Researcher: The target is a copper(I)-binding protein from Alphaproteobacteria, and the site is a surface of beta strands and their neighbouring loops.

The target sequence is: MKKILLSAVLGLLALPATAHDFTRGAIYLDHPMIEEAPPNAPVLGGYLSIQNMGETDDRLVAIESTAAEKVEMHNSTVTDGIARMQPMTEGLSIPAGETVWLDDGMHAMFIKPSRRYVVGDEVPATLVFEKAGRIDVTFKVEERTSGAGSSHVGHGG

The starting minibinder, 65 residues long, is: MSFFRLKIDSLELLLEFKKEFESKGGKVYAWPREENGKIVYVVLIISESPDMEVDVGPYLSPSNQ

A model of the two together, with the target as the first chain:
């Protein structure tokens, strides 16, 4: 079954890089990650930061992945104890020179995942920008950790 | 479909929230996490409606504020 060699070459090319930075043109994407959830969860939350280092505004209009039936961006807020969640049907504006965070207030929803995803899994996706075009990225499935100098995932607030 | 995530600090509040929200047709998924030596419950609420408004105020933990 196993033939020789090719696995070793792929292993070297796939060195364990824990940070996934992705760049196309002026768009820099940092730490695309999915928070692990129980196997029966019908939705996974996805997060990243998006930096526009260019001189013109851009807009993230879609996220595509075969790992879910569809991916939507959602904005959620709590005002006077009332939680509101709305899909971002107009996409997400990424102004020139700014960094936008998809974190607890804004996030990607991977709806009806194609299978169980666990810590360490990699989920391919394509971010579709109005001006920068299509950027292929990999979301890494991670466990949210508490207290330890949290990166993009704070307390729920 | 829409979803919202929150943390609830006690099992009693979680069970009250789950009963209330599911009586209105929603779905609640929850699992425990240890944070700073305490157990909190990470809660995912889901509605078939594309827009969701839910009174979560009585159930918010101090860690959400």
């Amino acid at each position: 079954m196993k033939k020789i060699l090719l696995s070793a070459v792929l292993g070297l090319l796939a060195l364990p890089a824990t940070a996934h930075d992705f760049t196309r043109g002026a768009i820099y994407l940092d730490h695309p990650m999915i928070e692990e959830a129980p196997p029966n969860a019908p939705v996974l939350g996805g997060y990243l930061s998006i930096q526009n280092m260019g001189e013109t505004d851009d807009r993230l209009v879609a996220i595509e992945s075969t790992a879910a039936e569809k991916v939507e961006m959602h904005n959620s807020t709590v005002t006077d104890g009332i939680a509101r969640m709305q899909p971002m049907t107009e996409g997400l504006s990424i102004p020139a020179g700014e960094t936008v965070w998809l974190d607890d207030g804004m996030h990607a929803m991977f709806i009806k995942p194609s299978r169980r995803y666990v810590v360490g899994d990699e989920v391919p996706a394509t971010l579709v920008f109005e001006k920068a075009g299509r950027i292929d990225v990999t979301f890494k499935v991670e466990e949210r950790t508490s207290g330890a100098g949290s990166s993009h995932v704070g307390h729920g607030g | 479909m829409s979803f919202f995530r929150l943390k609830i600090d006690s099992l009693e509040l979680l069970l009250e929230f789950k009963k209330e929200f599911e009586s209105k047709g929603g779905k609640v998924y929850a699992w425990p996490r240890e944070e700073n030596g305490k157990i909190v419950y990470v809660v995912l609420i889901i509605s078939e409606s594309p827009d969701m408004e839910v009174d979560v105020g009585p159930y918010l933990s101090p860690s959400n504020q």

How do they fit together?

Modeller: Every structure and binding outcome here comes from computed models of the complex, and none is measured. The binder's fourth strand and following loop form backbone hydrogen bonds with target Gly81, Ala83 and Met85. On its first strand, Phe3 and Phe4 cover largely nonpolar patches, while Arg5 pairs with target Glu35. Its second strand lays Tyr29 and Trp31 against the target loop around Pro38 and Pro42. Each round's substitutions go into the template, meaning the best design so far.

Researcher: Does E53L with G57P reduce the binder's predicted affinity?

Modeller: Yes, it does. In the template, Glu53 on the fourth strand forms a salt bridge with target Arg84, and Gly57 has a backbone hydrogen bond to target Gly81. Leucine has no charge, and proline restricts the backbone and lacks an amide hydrogen. Either could matter, but the variant cannot be placed reliably on the target.

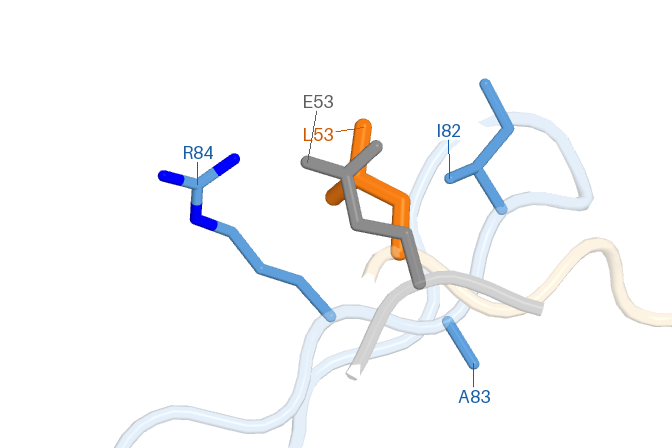
E53L is shown by target Ile82, Ala83 and Arg84, with the old side chain gray, the new one orange and the target's residues blue. These views use one predicted model apiece and draw its polar contacts as dashes; a bond that most other predictions lack is treated as absent in the text.

Researcher: Is D55N helpful, harmful or neutral?

Modeller: Neutral in the prediction, so the template stays. Aspartate and asparagine both rest against target Ile82 from the fourth strand, suggesting that the charge matters little. New contacts elsewhere, including binder Met1 with target His74 and Met109, bring no clear benefit.

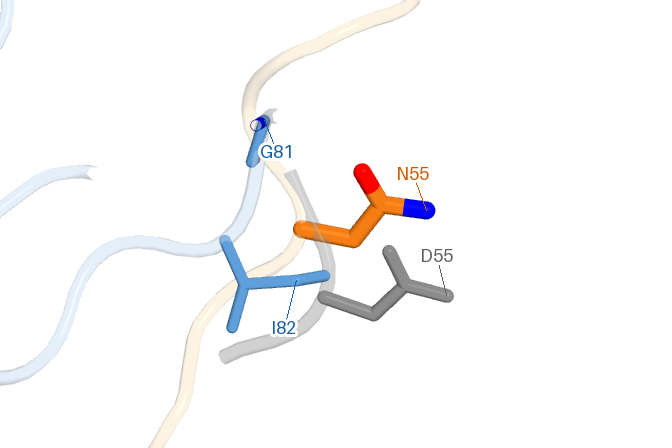
D55N is shown with target Gly81 and Ile82.

Researcher: Which should bind more strongly, the template or a variant with F4W and R5Q?

Modeller: The template is predicted to. Its Phe4 fits against target Ser76, Val78, Ala83 and Met85, where tryptophan may be too bulky. Glutamine also gives up the charge that pairs Arg5 with target Glu35. The variant's position is uncertain, and the two effects cannot be separated.

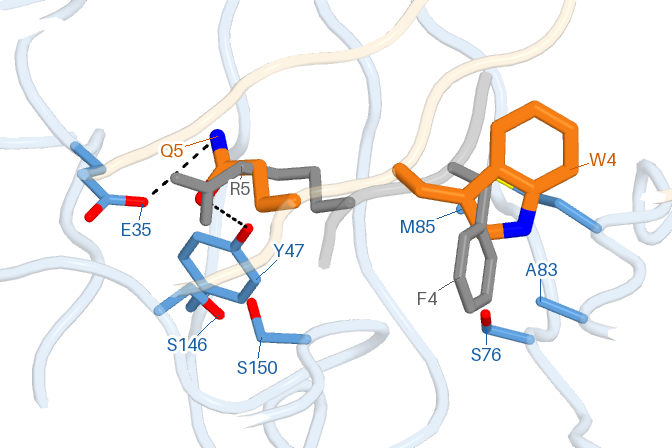
F4W and R5Q are shown among target residues including Glu35, Ser76, Ala83 and Met85.

Researcher: Is R5H with M52Y deleterious to binding?

Modeller: Yes, as modelled. Histidine is shorter than arginine and mostly uncharged, so it is probably a poor partner for target Glu35. Binder Met52, on the fourth strand, lies against target Met85, where a rigid tyrosine ring might fit less well. With no dependable structure for this complex, both explanations are inferences.

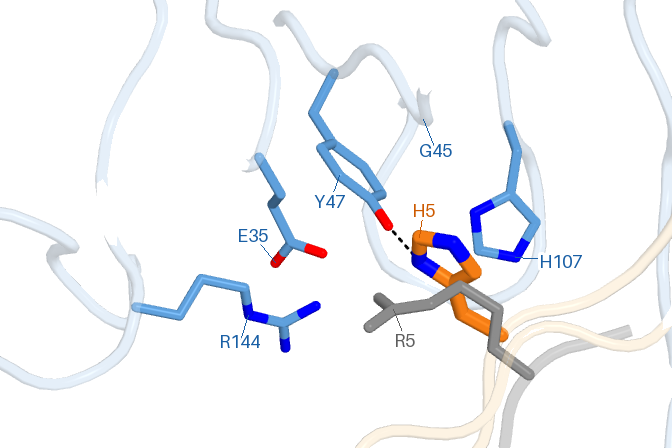
R5H is shown with target Glu35, Gly45, Tyr47, His107 and Arg144.

Researcher: Is N36A predicted to improve on the template?

Modeller: No, they are roughly equal, and it is not kept. The binder's loop residue Asn36 only grazes target Gly147, and alanine makes no lasting contact, so there seems little to lose.

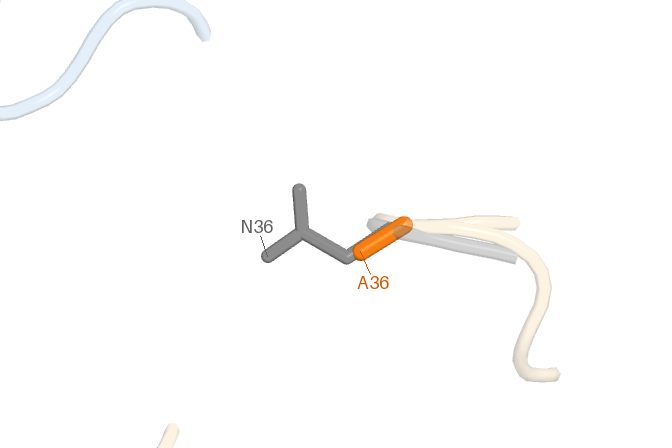
N36A is shown with the old binder laid onto the new pose and no target residue near enough to draw.

Researcher: If the template acquires F3E, F4R and Y29W, which way does binding move?

Modeller: Downward, according to the prediction. Binder Phe3 covers target Val43, His107 and Met109, and Phe4 covers the patch around target Met85. Burying charges in those places is probably costly. Tryptophan could also disturb the fit of binder position 29 against target Asn40 and Pro42, but no trustworthy arrangement emerges to show what happens.

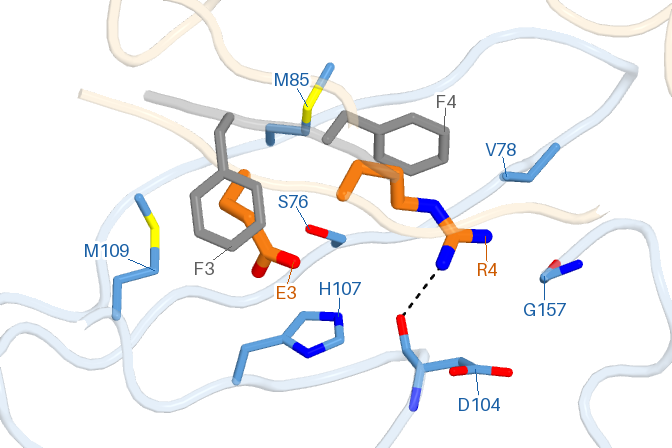
F3E and F4R are shown among target residues including Val78, Met85, His107 and Met109.

Researcher: Does E53L with G57N reduce the expected affinity?

Modeller: Yes, it does. Again the salt bridge to target Arg84 is removed and the binder has no clear placement. Both variants with E53L fare worse, which casts suspicion on it, but both also replace Gly57, whose flexibility may help the binder's loop meet target Gly81.

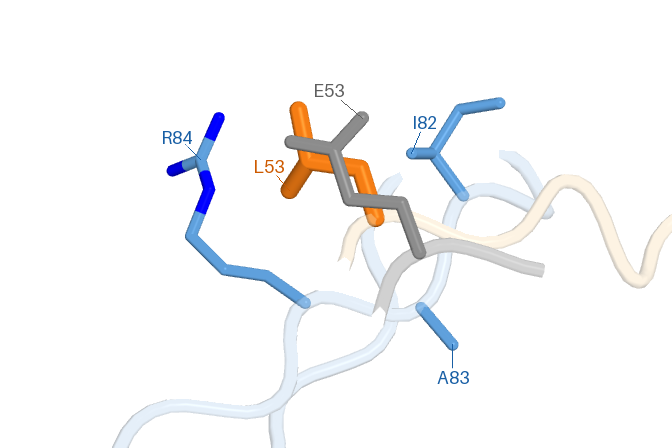
E53L is shown beside target Ile82, Ala83 and Arg84.

Researcher: How would you rate Y29M?

Modeller: Neutral for predicted binding, so the starting design remains the template. Methionine keeps the contact with target Pro42 but loses Asn40, while binder Asp51 gains one with target Gln86. A nonpolar surface against the proline may be enough here.

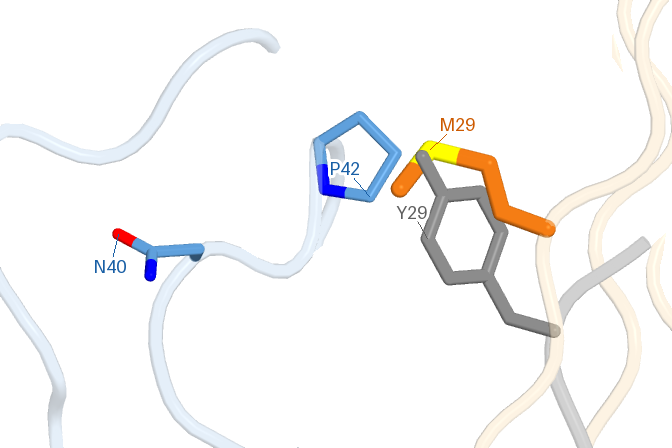
Y29M is shown with target Asn40 and Pro42.

Researcher: Rank the variant with F3Y, K7V and E35M against the template.

Modeller: The variant is predicted to bind far more strongly and becomes the template. Tyr3 keeps the phenylalanine's contacts, reaches target Gly45 and hydrogen-bonds to target Tyr47. On the first strand, Val7 brushes target Gly147 and Ala148, where lysine had no steady partner. On the second, Met35 meets target Ser146 as glutamate did. Binder Met1, Tyr29 and Trp31 also gain contacts, with target Val43, Pro38 and Glu36 respectively. The hydrogen bond is a tempting explanation, but the substitutions arrive together and none can take the credit alone.

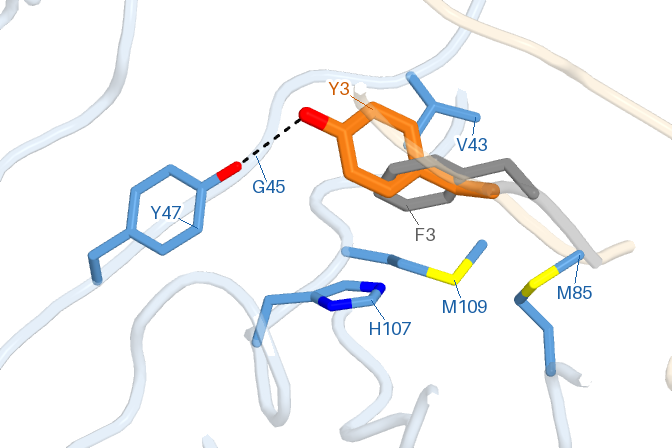
F3Y is shown with target Val43, Gly45, Tyr47, Met85, His107 and Met109.

Researcher: Are R5A, M52A and S63N together deleterious?

Modeller: Yes, predicted binding falls sharply. Alanine can reproduce neither Arg5's salt bridge to target Glu35 nor Met52's side-chain packing against target Met85. The binder's loop residue Ser63 has no steady contact to lose, so the truncations are likelier causes, though the variant's binding geometry is unresolved.

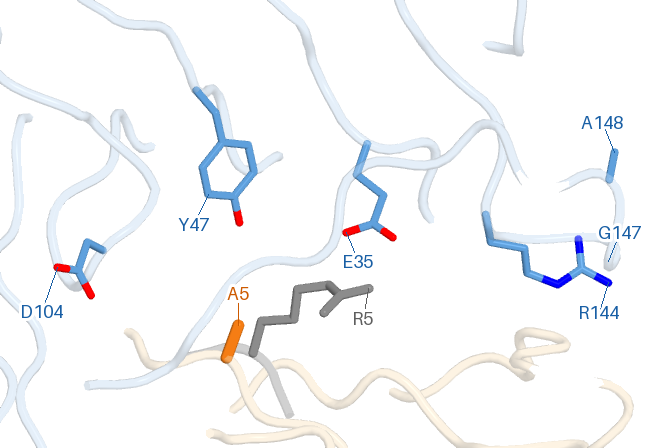
R5A is shown among target residues including Glu35, Tyr47, Asp104 and Arg144.

Researcher: Is Y3H with R5P expected to be an improvement?

Modeller: No, it is a large step backward. Histidine offers a smaller, more polar ring to target Val43 and Met109. Proline removes the salt bridge to target Glu35 and may distort the binder's first strand. The modelled complex is too uncertain to confirm either idea.

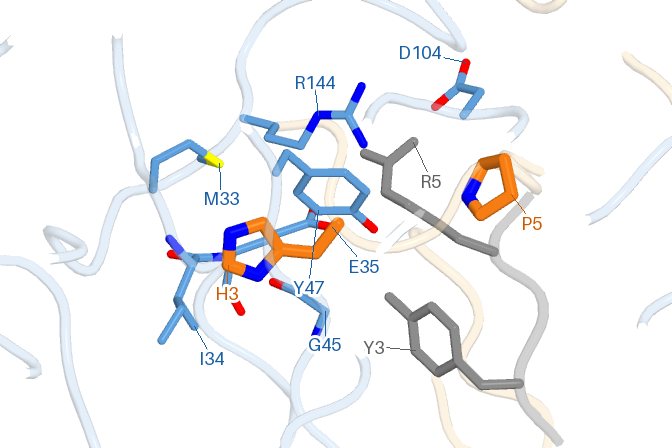
Y3H and R5P are shown with the variant laid onto the earlier design's pose, near target Glu35, Gly45, Tyr47 and Arg144.

Researcher: Suppose the template acquires V56L. Where does binding go?

Modeller: Far downward, in the prediction. Leucine in this loop keeps valine's backbone hydrogen bond to target Gly81 and its packing against Ala83, so the local contacts do not explain the drop. Elsewhere, binder Met1, Tyr3 and Met35 lose touch with target Val43, Gly45 and Ser146 respectively, while contacts appear with target Ser150 and His152. The longer side chain may shift how the whole binder sits.

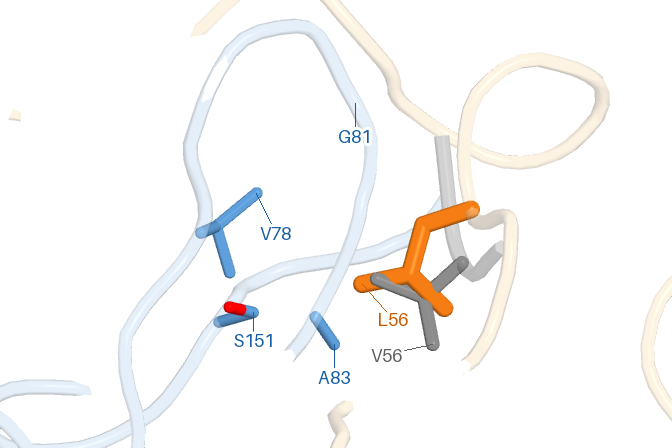
V56L is shown with target Val78, Gly81, Ala83 and Ser151.

Researcher: Does D51E with D55N reduce affinity?

Modeller: No, predicted affinity rises, and both join the template. The binder's loop residue Asp51 only skims target Met85, Gln86 and Pro87, whereas the longer glutamate settles against Gln86. Asn55 stays on target Ile82, and binder Ser63 gains a backbone hydrogen bond with target Gly147. Since D55N alone was neutral, the extra reach of Glu51 is a plausible cause, although that comparison used an earlier template.

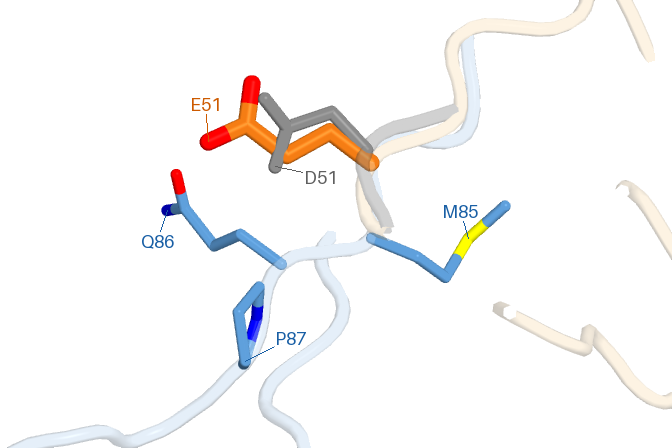
D51E is shown with target Met85, Gln86 and Pro87.

Researcher: Does M35I help, hurt or make no difference?

Modeller: It makes little predicted difference, so Met35 stays. Methionine lies along target Thr145 and Ser146 in this template, while the shorter, branched isoleucine just grazes Arg144. That packing apparently contributes little.

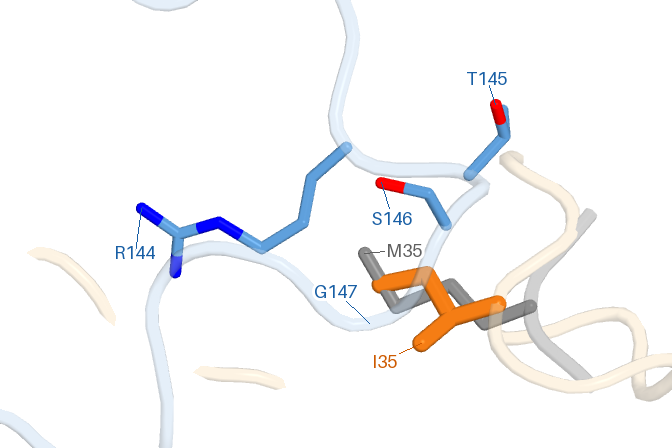
M35I is shown with target Arg144, Thr145, Ser146 and Gly147.

Researcher: Between Y3M and the template, which binds more strongly?

Modeller: The variant is computed to be stronger and becomes the template. Methionine gives up the hydrogen bond to target Tyr47 but still covers Val43, His107 and Met109, and binder Pro50 gains a contact with target Pro87. The hydrogen bond therefore looks dispensable, and a flexible nonpolar chain may suit this patch better than the ring.

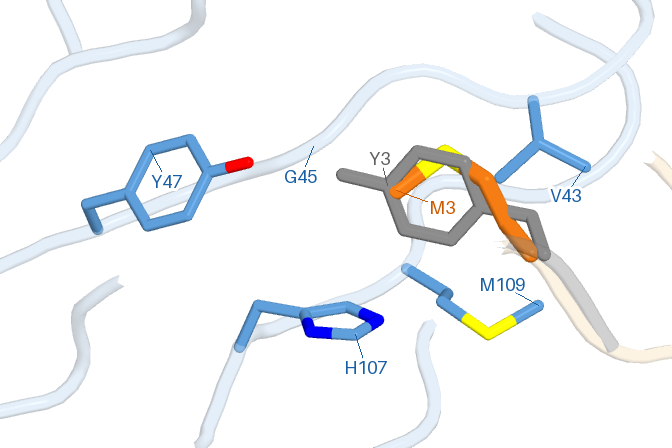
Y3M is shown with target Val43, Gly45, Tyr47, His107 and Met109.

Researcher: Is the combination of M3W, M35Y and N55H deleterious?

Modeller: Yes, severely so in the prediction. Trp3 keeps methionine's contacts, adds target Gly45 and hydrogen-bonds to target His107. Tyr35 spreads over target Thr145, Ser146 and Gly147, a region Met35 only brushes in this template, and His55 stays on target Ile82. Binder Pro50 loses target Pro87, but the contacts hardly explain so large a fall. The bulkier rings may strain the fit even as they touch more of the target.

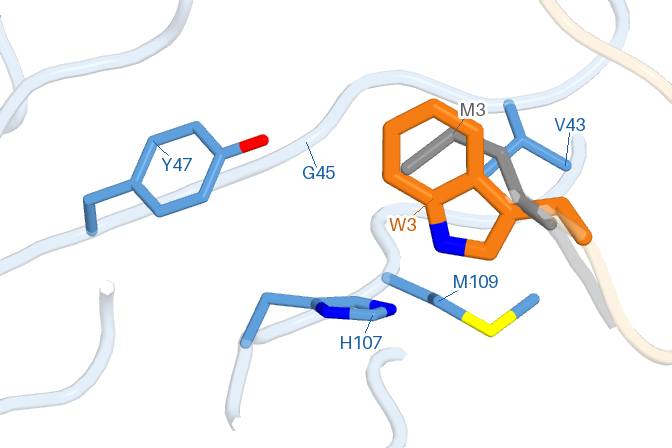
M3W is shown with target Val43, Gly45, Tyr47, His107 and Met109.

Researcher: Which design is best overall?

Modeller: The one carrying F3M, K7V, E35M, D51E and D55N, which is predicted to bind far better than the start.

Its sequence is: MSMFRLVIDSLELLLEFKKEFESKGGKVYAWPREMNGKIVYVVLIISESPEMEVNVGPYLSPSNQ

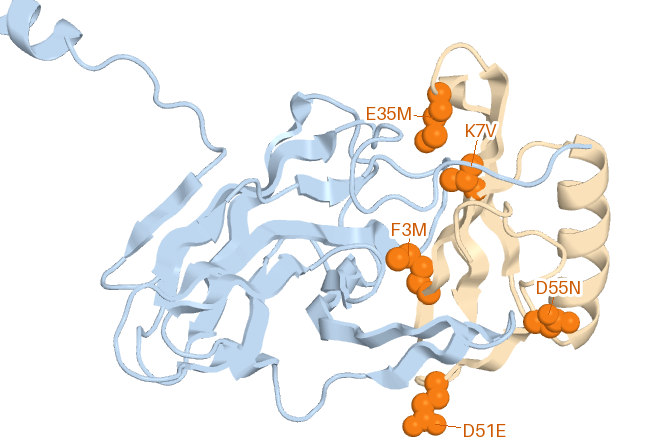
The whole final complex is shown with the target pale blue, the binder pale orange and the side chains that differ from the start as orange spheres.

Researcher: What does this target want from a binder?

Modeller: The predictions favor backbone pairing along target Gly81, Ala83 and Met85, beside well-fitted nonpolar side chains. On the binder, that means methionine at position 3 against target Val43, His107 and Met109, with Phe4 and Met52 around target Met85. Binder Tyr29 and Trp31 cover the target's proline-rich loop, though methionine also serves at 29.

The favored designs keep salt bridges from binder Arg5, Arg33 and Glu53 to target Glu35, Glu143 and Arg84 respectively, and the best has Glu51 reaching target Gln86. Binder positions 35, 36 and 55 tolerate modest changes.

The clearest thing to avoid is enlarging binder Val56 to leucine. Combined substitutions also argue, less directly, against charges or tryptophan at positions 3 and 4, and against replacing Arg5, Met52, Glu53 or Gly57.